The target is Prp, a ribosomal processing cysteine protease from Bacillales. The binder is a nanobody modelled against a face of its β-strands, along with the adjoining loops and a bit of helix.

Target sequence: MIQVNIKWKNEQIAAFTMSGHADFAENGRDLVCAGASSIVFGMIGALEDMEGVPPIFEEEPGYLFYTVPEEFVTNGNVQILLNGMVNQLRSLAYSYPDHIKINSK

Starting nanobody: EVQLLESGGGEVQPGGSLRLSCAASGFTVSSFLMHWYRQAPGKQREWVSTISRRGRISYAESVKGRFTISRDNAKNTLYLQMSSLRAEDTAVYYCARPEERDSPRFVWGQGTLVTVKP

In silico complex, binder last:
């Protein structure tokens, strides 16, 4: 099961983790893993290309920690992009509730 | 107790070099994303460089090719080697790590001042 955890700072998205997304070869999970990975890594790329946000992350097999540099957290366009990513992930989780969960605390 | 103590700041001429150190205690530097930030007078703190637990390194565009982040696990110390220094590099330099492995909040050092004379 893919877990996405949203980390907040002053009611703004400042970081997130994703885990369980490296199991692409297992039956019935490769499409949801591919979808979640495309949304997340696509958004990391968009943050860099569109808003100049450097891609600061820690990556291991099946685990990602992405952090927003402090000076970008308060940027309104950055927050719109990050909330758009979360919206896309929630839409995926609505369709596949047994395969992906979004925790926003 | 987690502590970060920066040192190595000082005055330098344009084009000069300095090496900053961040001595860590209460944790192992290789167990966290480790960052350098800087804050010029009257400005917001800005990101400079990061080294990940697995050794992935990244730099702000303004310092690429001039600054080098590294760590010495035996001394439990993070470094920033600065070269080709410019007046705009004048700032208080801070090292930082996440409060927890995946926290958006940081533990900060007290900072060390770098002044590049005009």
């Amino acid at each position: 099961m893919i877990q996405v955890n949203i980390k907040w700072k002053n009611e703004q998205i400042a970081a997130f983790t994703m885990s369980g997304h490296a199991d692409f070869a297992e039956n019935g999970r490769d499409l949801v893993c591919a979808g979640a990975s495309s949304i997340v890594f696509g958004m990391i790329g968009a943050l860099e290309d569109m808003e100049g946000v450097p891609p600061i992350f820690e990556e291991e097999p099946g685990y990602l920690f992405y952090t927003v540099p402090e000076e970008f957290v308060t940027n309104g366009n950055v927050q719109i992009l990050l909330n758009g990513m979360v919206n896309q992930l929630r839409s995926l989780a609505y369709s596949y509730p047994d395969h992906i969960k979004i925790n926003s605390k | 107790e987690v502590q970060l103590l920066e040192s190595g700041g000082g005055e330098v001429q344009p084009g000069g070099s300095l090496r900053l150190s961040c001595a860590a205690s209460g944790f192992t530097v290789s167990s966290f994303l480790m960052h350098w930030y800087r804050q010029a007078p009257g400005k917001q703190r800005e990101w400079v460089s990061t080294i990940s637990r697995r050794g992935r390194i990244s730099y702000a565009e303004s310092v690429k090719g001039r600054f080098t982040i590294s760590r010495d696990n035996a001394k439990n110390t993070l470094y920033l080697q600065m070269s080709s220094l410019r007046a705009e590099d004048t700032a208080v330099y801070y090292c930082a790590r996440p409060e927890e492995r995946d926290s958006p909040r940081f533990v900060w050092g007290q900072g060390t001042l770098v002044t590049v004379k005009p």

All structures and binding effects here are computed from predicted interfaces, not measured. Numbering runs sequentially along each chain, without an antibody scheme.

At the start, the nanobody's CDR3 lies over target K7, A14 and F65, CDR1 meets target E58 and F65, and CDR2 follows target P55 to E60. Framework residues also take part, notably around target E70 and E71. Each variant is made from, and compared with, the best sequence so far, which I call the working design.

The model suggests that D102K leaves affinity for the target far lower than before. In CDR3, D102 forms a salt bridge with target K7 and rests against target F65. With lysine there, the complex cannot be placed reliably, plausibly because an attractive pair has become two positive charges.

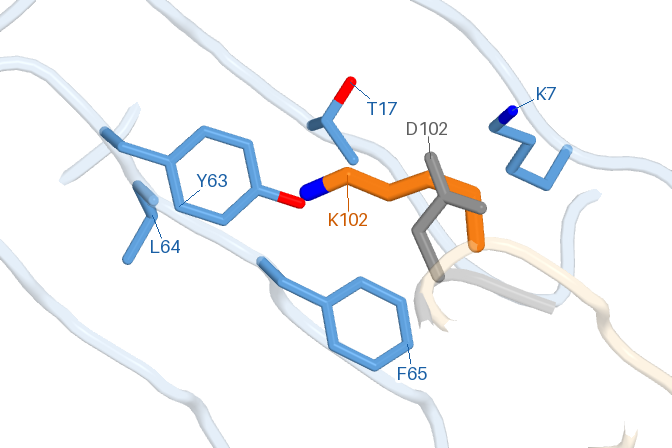
D102K overlaid on the earlier pose near target K7, T17 and F65, with the old side chain gray, the new one orange and target residues blue. Each close-up shows one of several predicted models, with close polar atoms joined by dashes; only those that persist from model to model count as bonds in the text.

The P104I variant is one to drop, with much worse predicted binding. This CDR3 proline sits against target K7 and A14, while the isoleucine version has no dependable binding orientation. Proline restricts the backbone, so it may be shaping the loop as well as making contact.

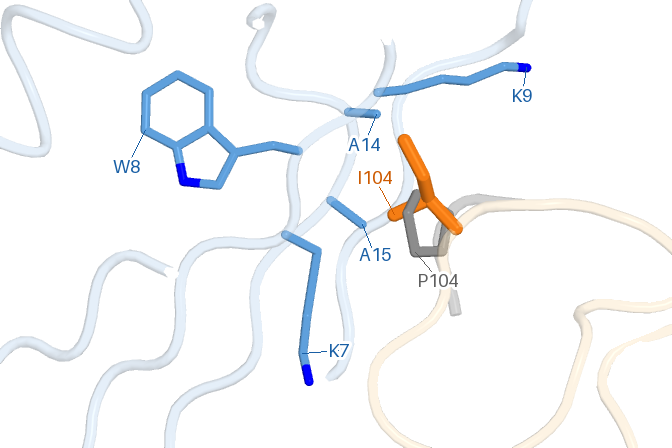
P104I overlaid on the earlier pose, beside target K7, W8 and A14.

R105D yields a tighter predicted binder and becomes the working design. The CDR3 arginine only grazes target W8, K9 and N10, and the aspartate grazes K9 alone. Replacing a positive charge with a negative one near that lysine probably helps, even without a salt bridge. Framework W47 also gains contact with target P69.

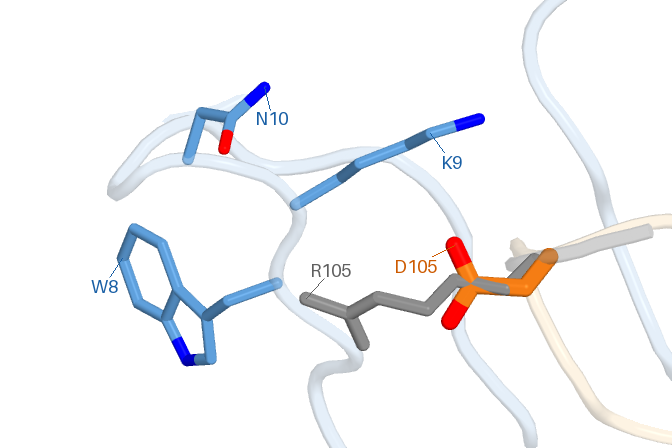
R105D with target W8, K9 and N10.

In this model, L33Y appears to leave the nanobody far worse at binding. L33 in CDR1 nestles against target E58 and F65, but with tyrosine no convincing complex emerges. The large, rigid ring may not fit that space.

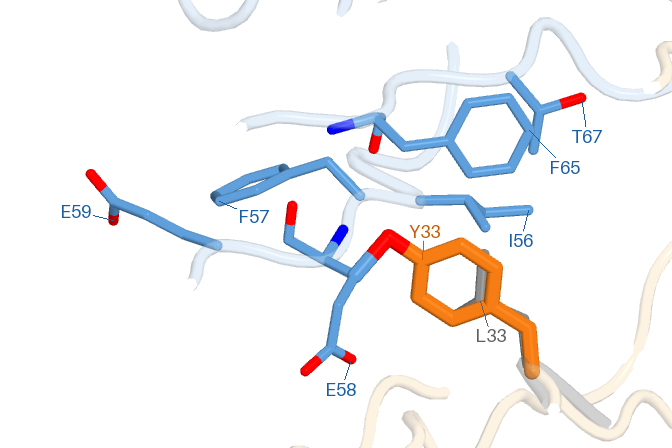
L33Y among target I56, F57, E58 and F65.

The prediction for P98Y is a steep fall in affinity. P98 in CDR3 only brushes target F65, yet the variant's placement becomes uncertain. So light a contact hardly explains the loss, and a changed loop shape or crowding seems likelier.

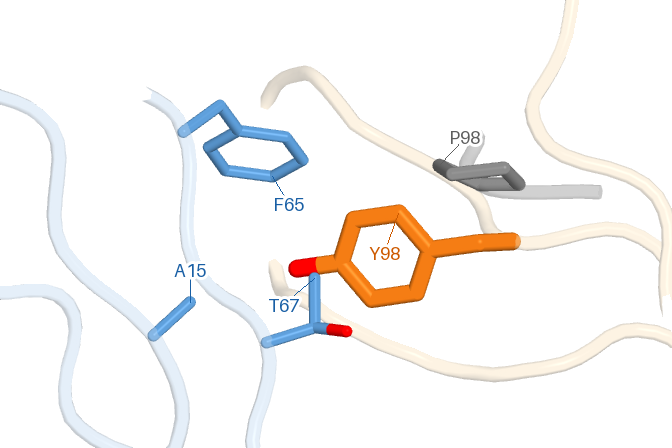
P98Y near target A15, F65 and T67.

The F106Y variant is a keeper, predicted to bind better. F106 in CDR3 has no consistent target contact, whereas tyrosine just reaches target T67 and V68. The hydroxyl adds reach and polarity while preserving the ring, which may suit this edge of the site.

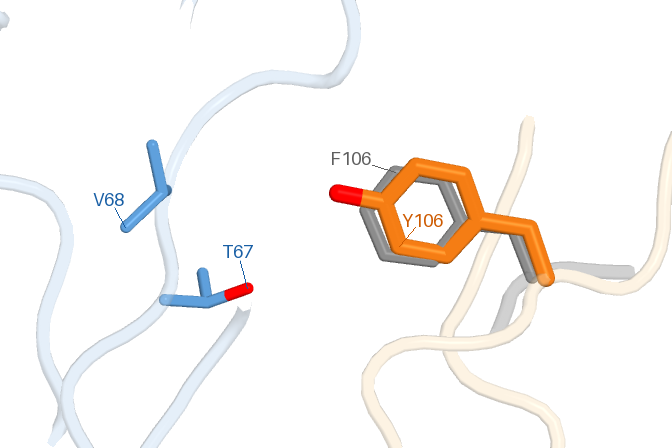
F106Y beside target T67 and V68.

S103I, applied to the R105D+F106Y design, yields a far looser binder in the model. S103 in CDR3 skims target F65, and with isoleucine the nanobody finds no reliable pose. A bulky, β-branched residue may distort the loop between binder D102 and P104.

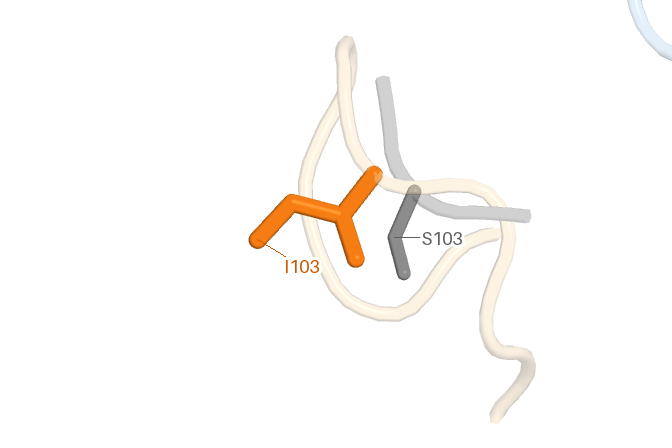
S103I, with no target residue close enough to draw.

In this model, L33M appears to improve binding, so it is carried forward. Methionine keeps leucine's contacts with target I56, E58 and F65 and adds target F57. A flexible, unbranched hydrophobic chain can probably follow this surface better than either leucine or the much bulkier tyrosine.

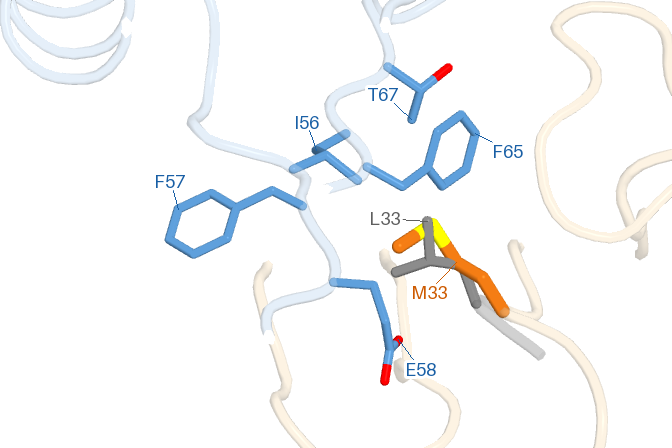
L33M among target I56, F57, E58 and F65.

The model suggests that S103L leaves affinity far lower. Leucine meets target F65 as lightly as serine does, but its neighbours shift. Binder D102 loses its packing against target T17 and F65, and binder S52 loses a hydrogen bond to target E58. A new contact between binder P104 and target A15 apparently cannot compensate.

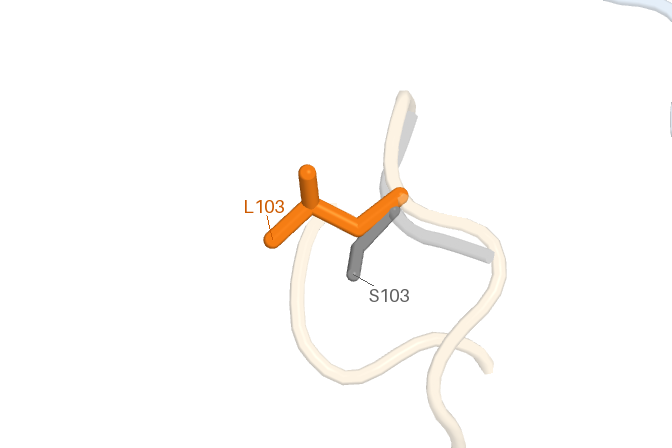
S103L, with no target residue in drawing range.

The E100D variant brings no predicted gain or loss, so E100 stays. Neither acid holds a contact with the target from this CDR3 position, which fits with a shorter chain of the same charge making little difference.

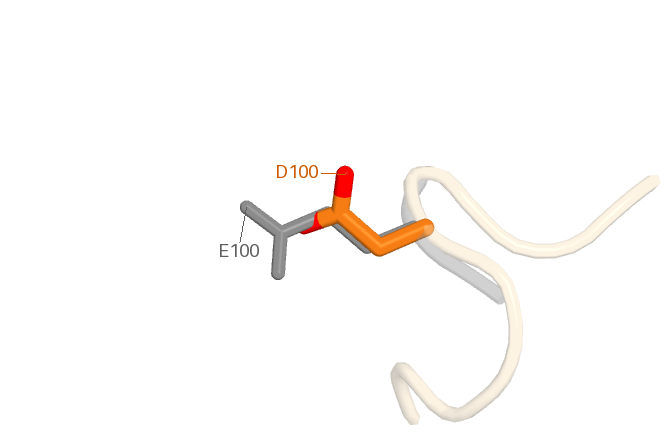
E100D, with no target residue near enough to show.

Y106T yields a much looser predicted binder. The faint contact with target T67 disappears, and binder D102 loses both its salt bridge to target K7 and its packing against target T17 and F65. Binder P98 and E100 settle against F65 instead. I read this as a CDR3 rearrangement, suggesting that an aromatic ring at 106 helps keep D102 in position.

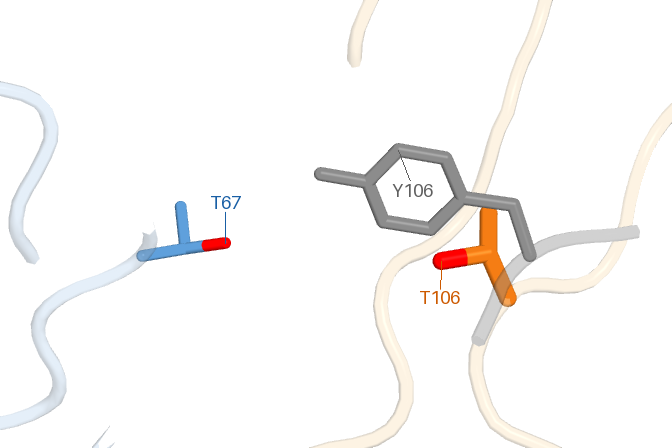
Y106T beside target T67.

In this model, S58Y appears to make a better binder, and it joins the working design. The CDR2 serine only grazes target I56. Tyrosine lies against target P55 and I56 and hydrogen-bonds to the backbone of target P55 and F57. The fuller contact seems to outweigh losing the hydrogen bond from binder S52 to target E58.

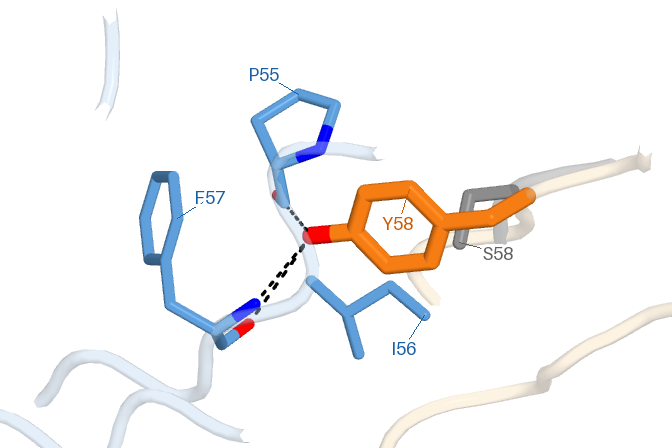
S58Y with target P55, I56 and F57.

The model suggests that R56M leaves affinity about where it was, and R56 is retained. Methionine gives up this CDR2 arginine's contact with target F57, and binder Y58 loses its hydrogen bond to target P55. Meanwhile, target E58 gains a hydrogen bond from binder S52 and packing from binder R54, which may balance the losses.

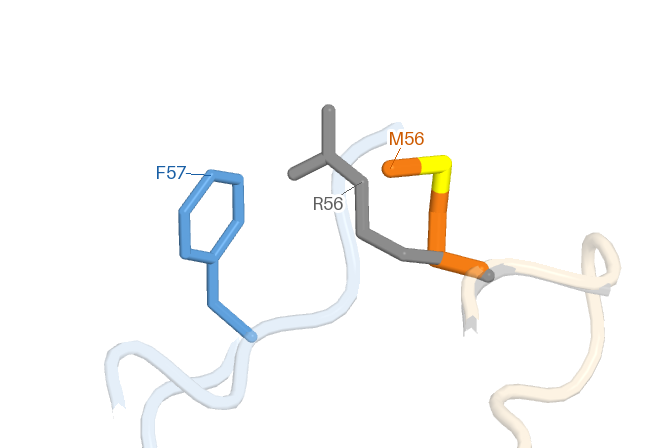
R56M beside target F57.

The S103N variant is dropped, as it is predicted to bind worse. Asparagine still skims target F65, but the salt bridge from binder D102 to target K7 goes, as does the contact of framework W108 with target E70. This polar residue costs less than isoleucine or leucine, yet all three trail serine, so small size probably matters here.

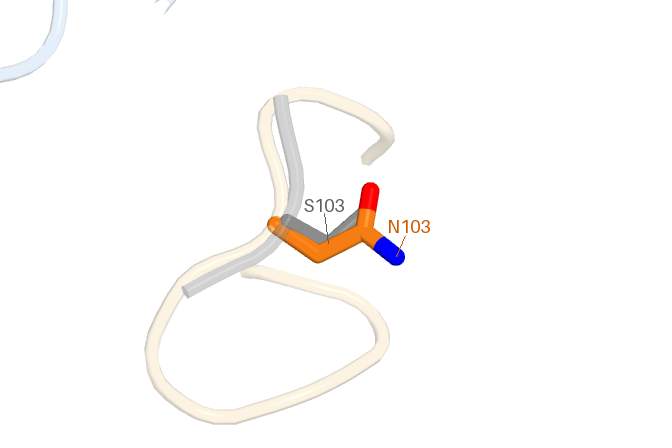
S103N, with no target residue close enough to appear.

Y58V yields a binder predicted to be roughly equivalent to the working design, which keeps Y58. Valine still rests on target P55 but lacks the contact with target I56 and the backbone hydrogen bonds, and binder W108 loses target E70. In exchange, binder S52 and R54 engage target E58, and binder R56 hydrogen-bonds to the P55 backbone. Tyrosine's hydrogen bonds therefore look replaceable, and packing against P55 may be what both residues offer over serine.

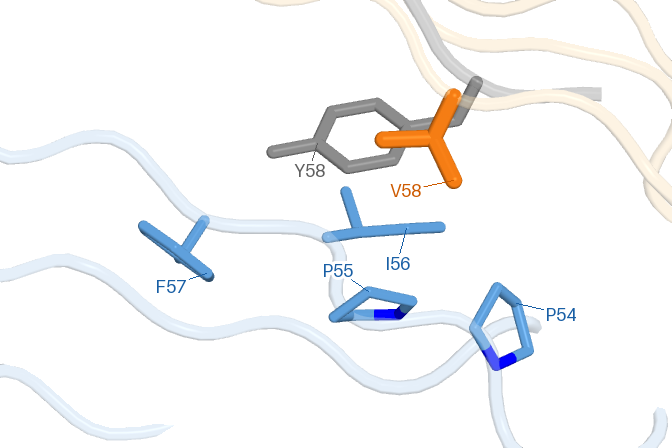
Y58V near target P54, P55, I56 and F57.

In this model, H35N appears to leave the nanobody worse at binding. Neither residue at this CDR1 position keeps a target contact, and the only change is that binder M33 gains target T67. The contacts don't explain the loss.

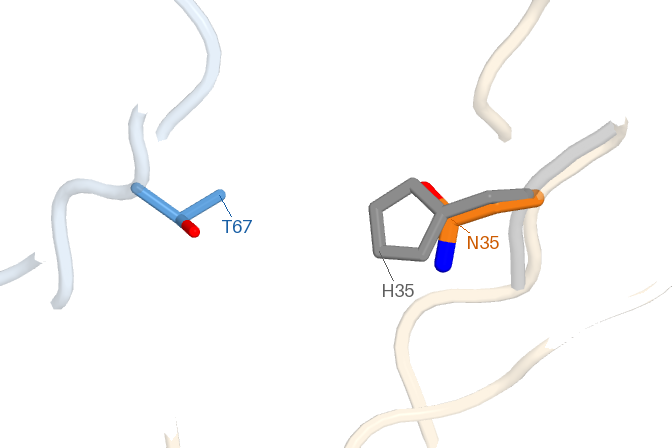
H35N with target T67.

The model puts affinity far lower after S52F. In CDR2, serine lightly touches target F57 and E58, while phenylalanine presses against target I56 and F57. Binder M33 loses those same two residues, so the ring seems to displace useful packing. Framework Y37 also stops packing against target E70, and a new salt bridge from binder D105 to target K9 does not rescue the variant.

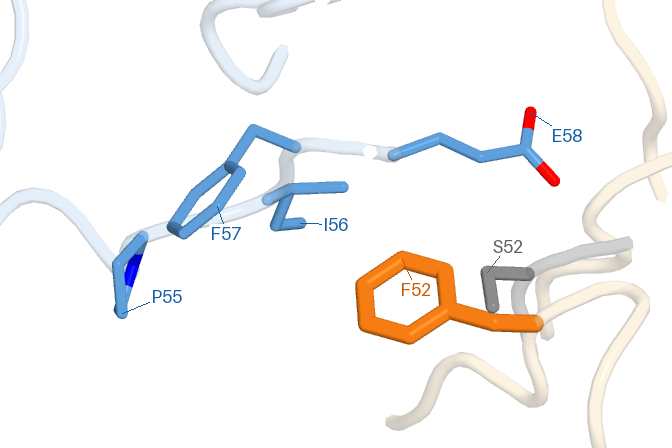
S52F among target P55, I56, F57 and E58.

The E100D variant, now tried with Y58 present, again shows no real change in predicted binding and is not kept. Neither side chain engages the target steadily. At target E58, a hydrogen bond from binder S52 appears while the salt bridge from binder R53 goes, possibly an even trade.

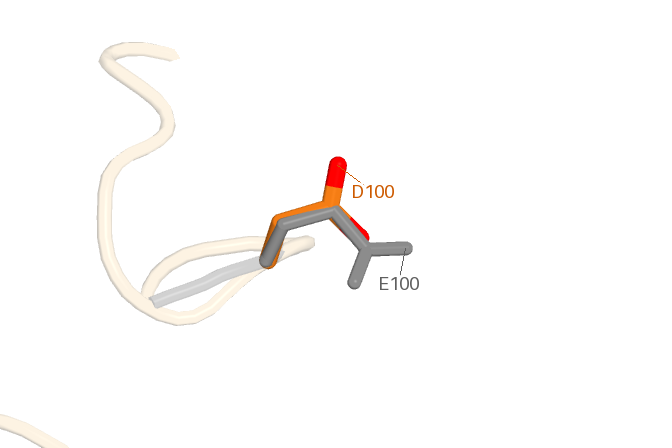
E100D in the Y58 background, with no target residue near enough to draw.

The best design overall is L33M+S58Y+R105D+F106Y, which has a confidently modelled interface and is predicted to bind far better than the start.

Final sequence: EVQLLESGGGEVQPGGSLRLSCAASGFTVSSFMMHWYRQAPGKQREWVSTISRRGRIYYAESVKGRFTISRDNAKNTLYLQMSSLRAEDTAVYYCARPEERDSPDYVWGQGTLVTVKP

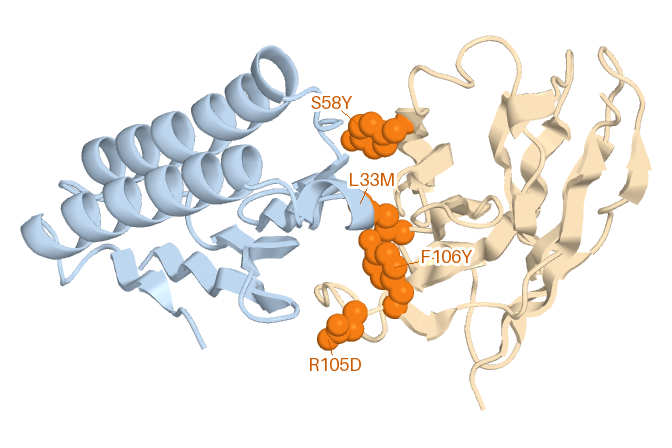
The whole final complex, with the target pale blue, the binder pale orange and the side chains that differ from the start as orange spheres.

For this target, the predictions favor hydrophobic packing over target P55, I56, F57 and F65, with complementary charges around it. Binder position 33 does best with flexible methionine, and position 58 with a residue that can lie against target P55, either tyrosine or valine. Binder D102 supplies the acid for target K7, and aspartate is preferred to arginine at 105, near target K9. Binder R53 pairs with target E58 and E60, framework Y37, R45 and W108 gather around target E70, and framework W47 covers target P54, I56 and P69, although no variant tests those positions.

The predictions also favor preserving residues that seem to shape the binder: prolines at 98 and 104, a small serine at 103, histidine at 35 and an aromatic ring, preferably tyrosine, at 106. R56M and E100D are tolerated. The things to avoid are a positive charge at 102, large rings at 33, 52 or 98, and extra bulk at 103. A position with little direct target contact can still be costly to change.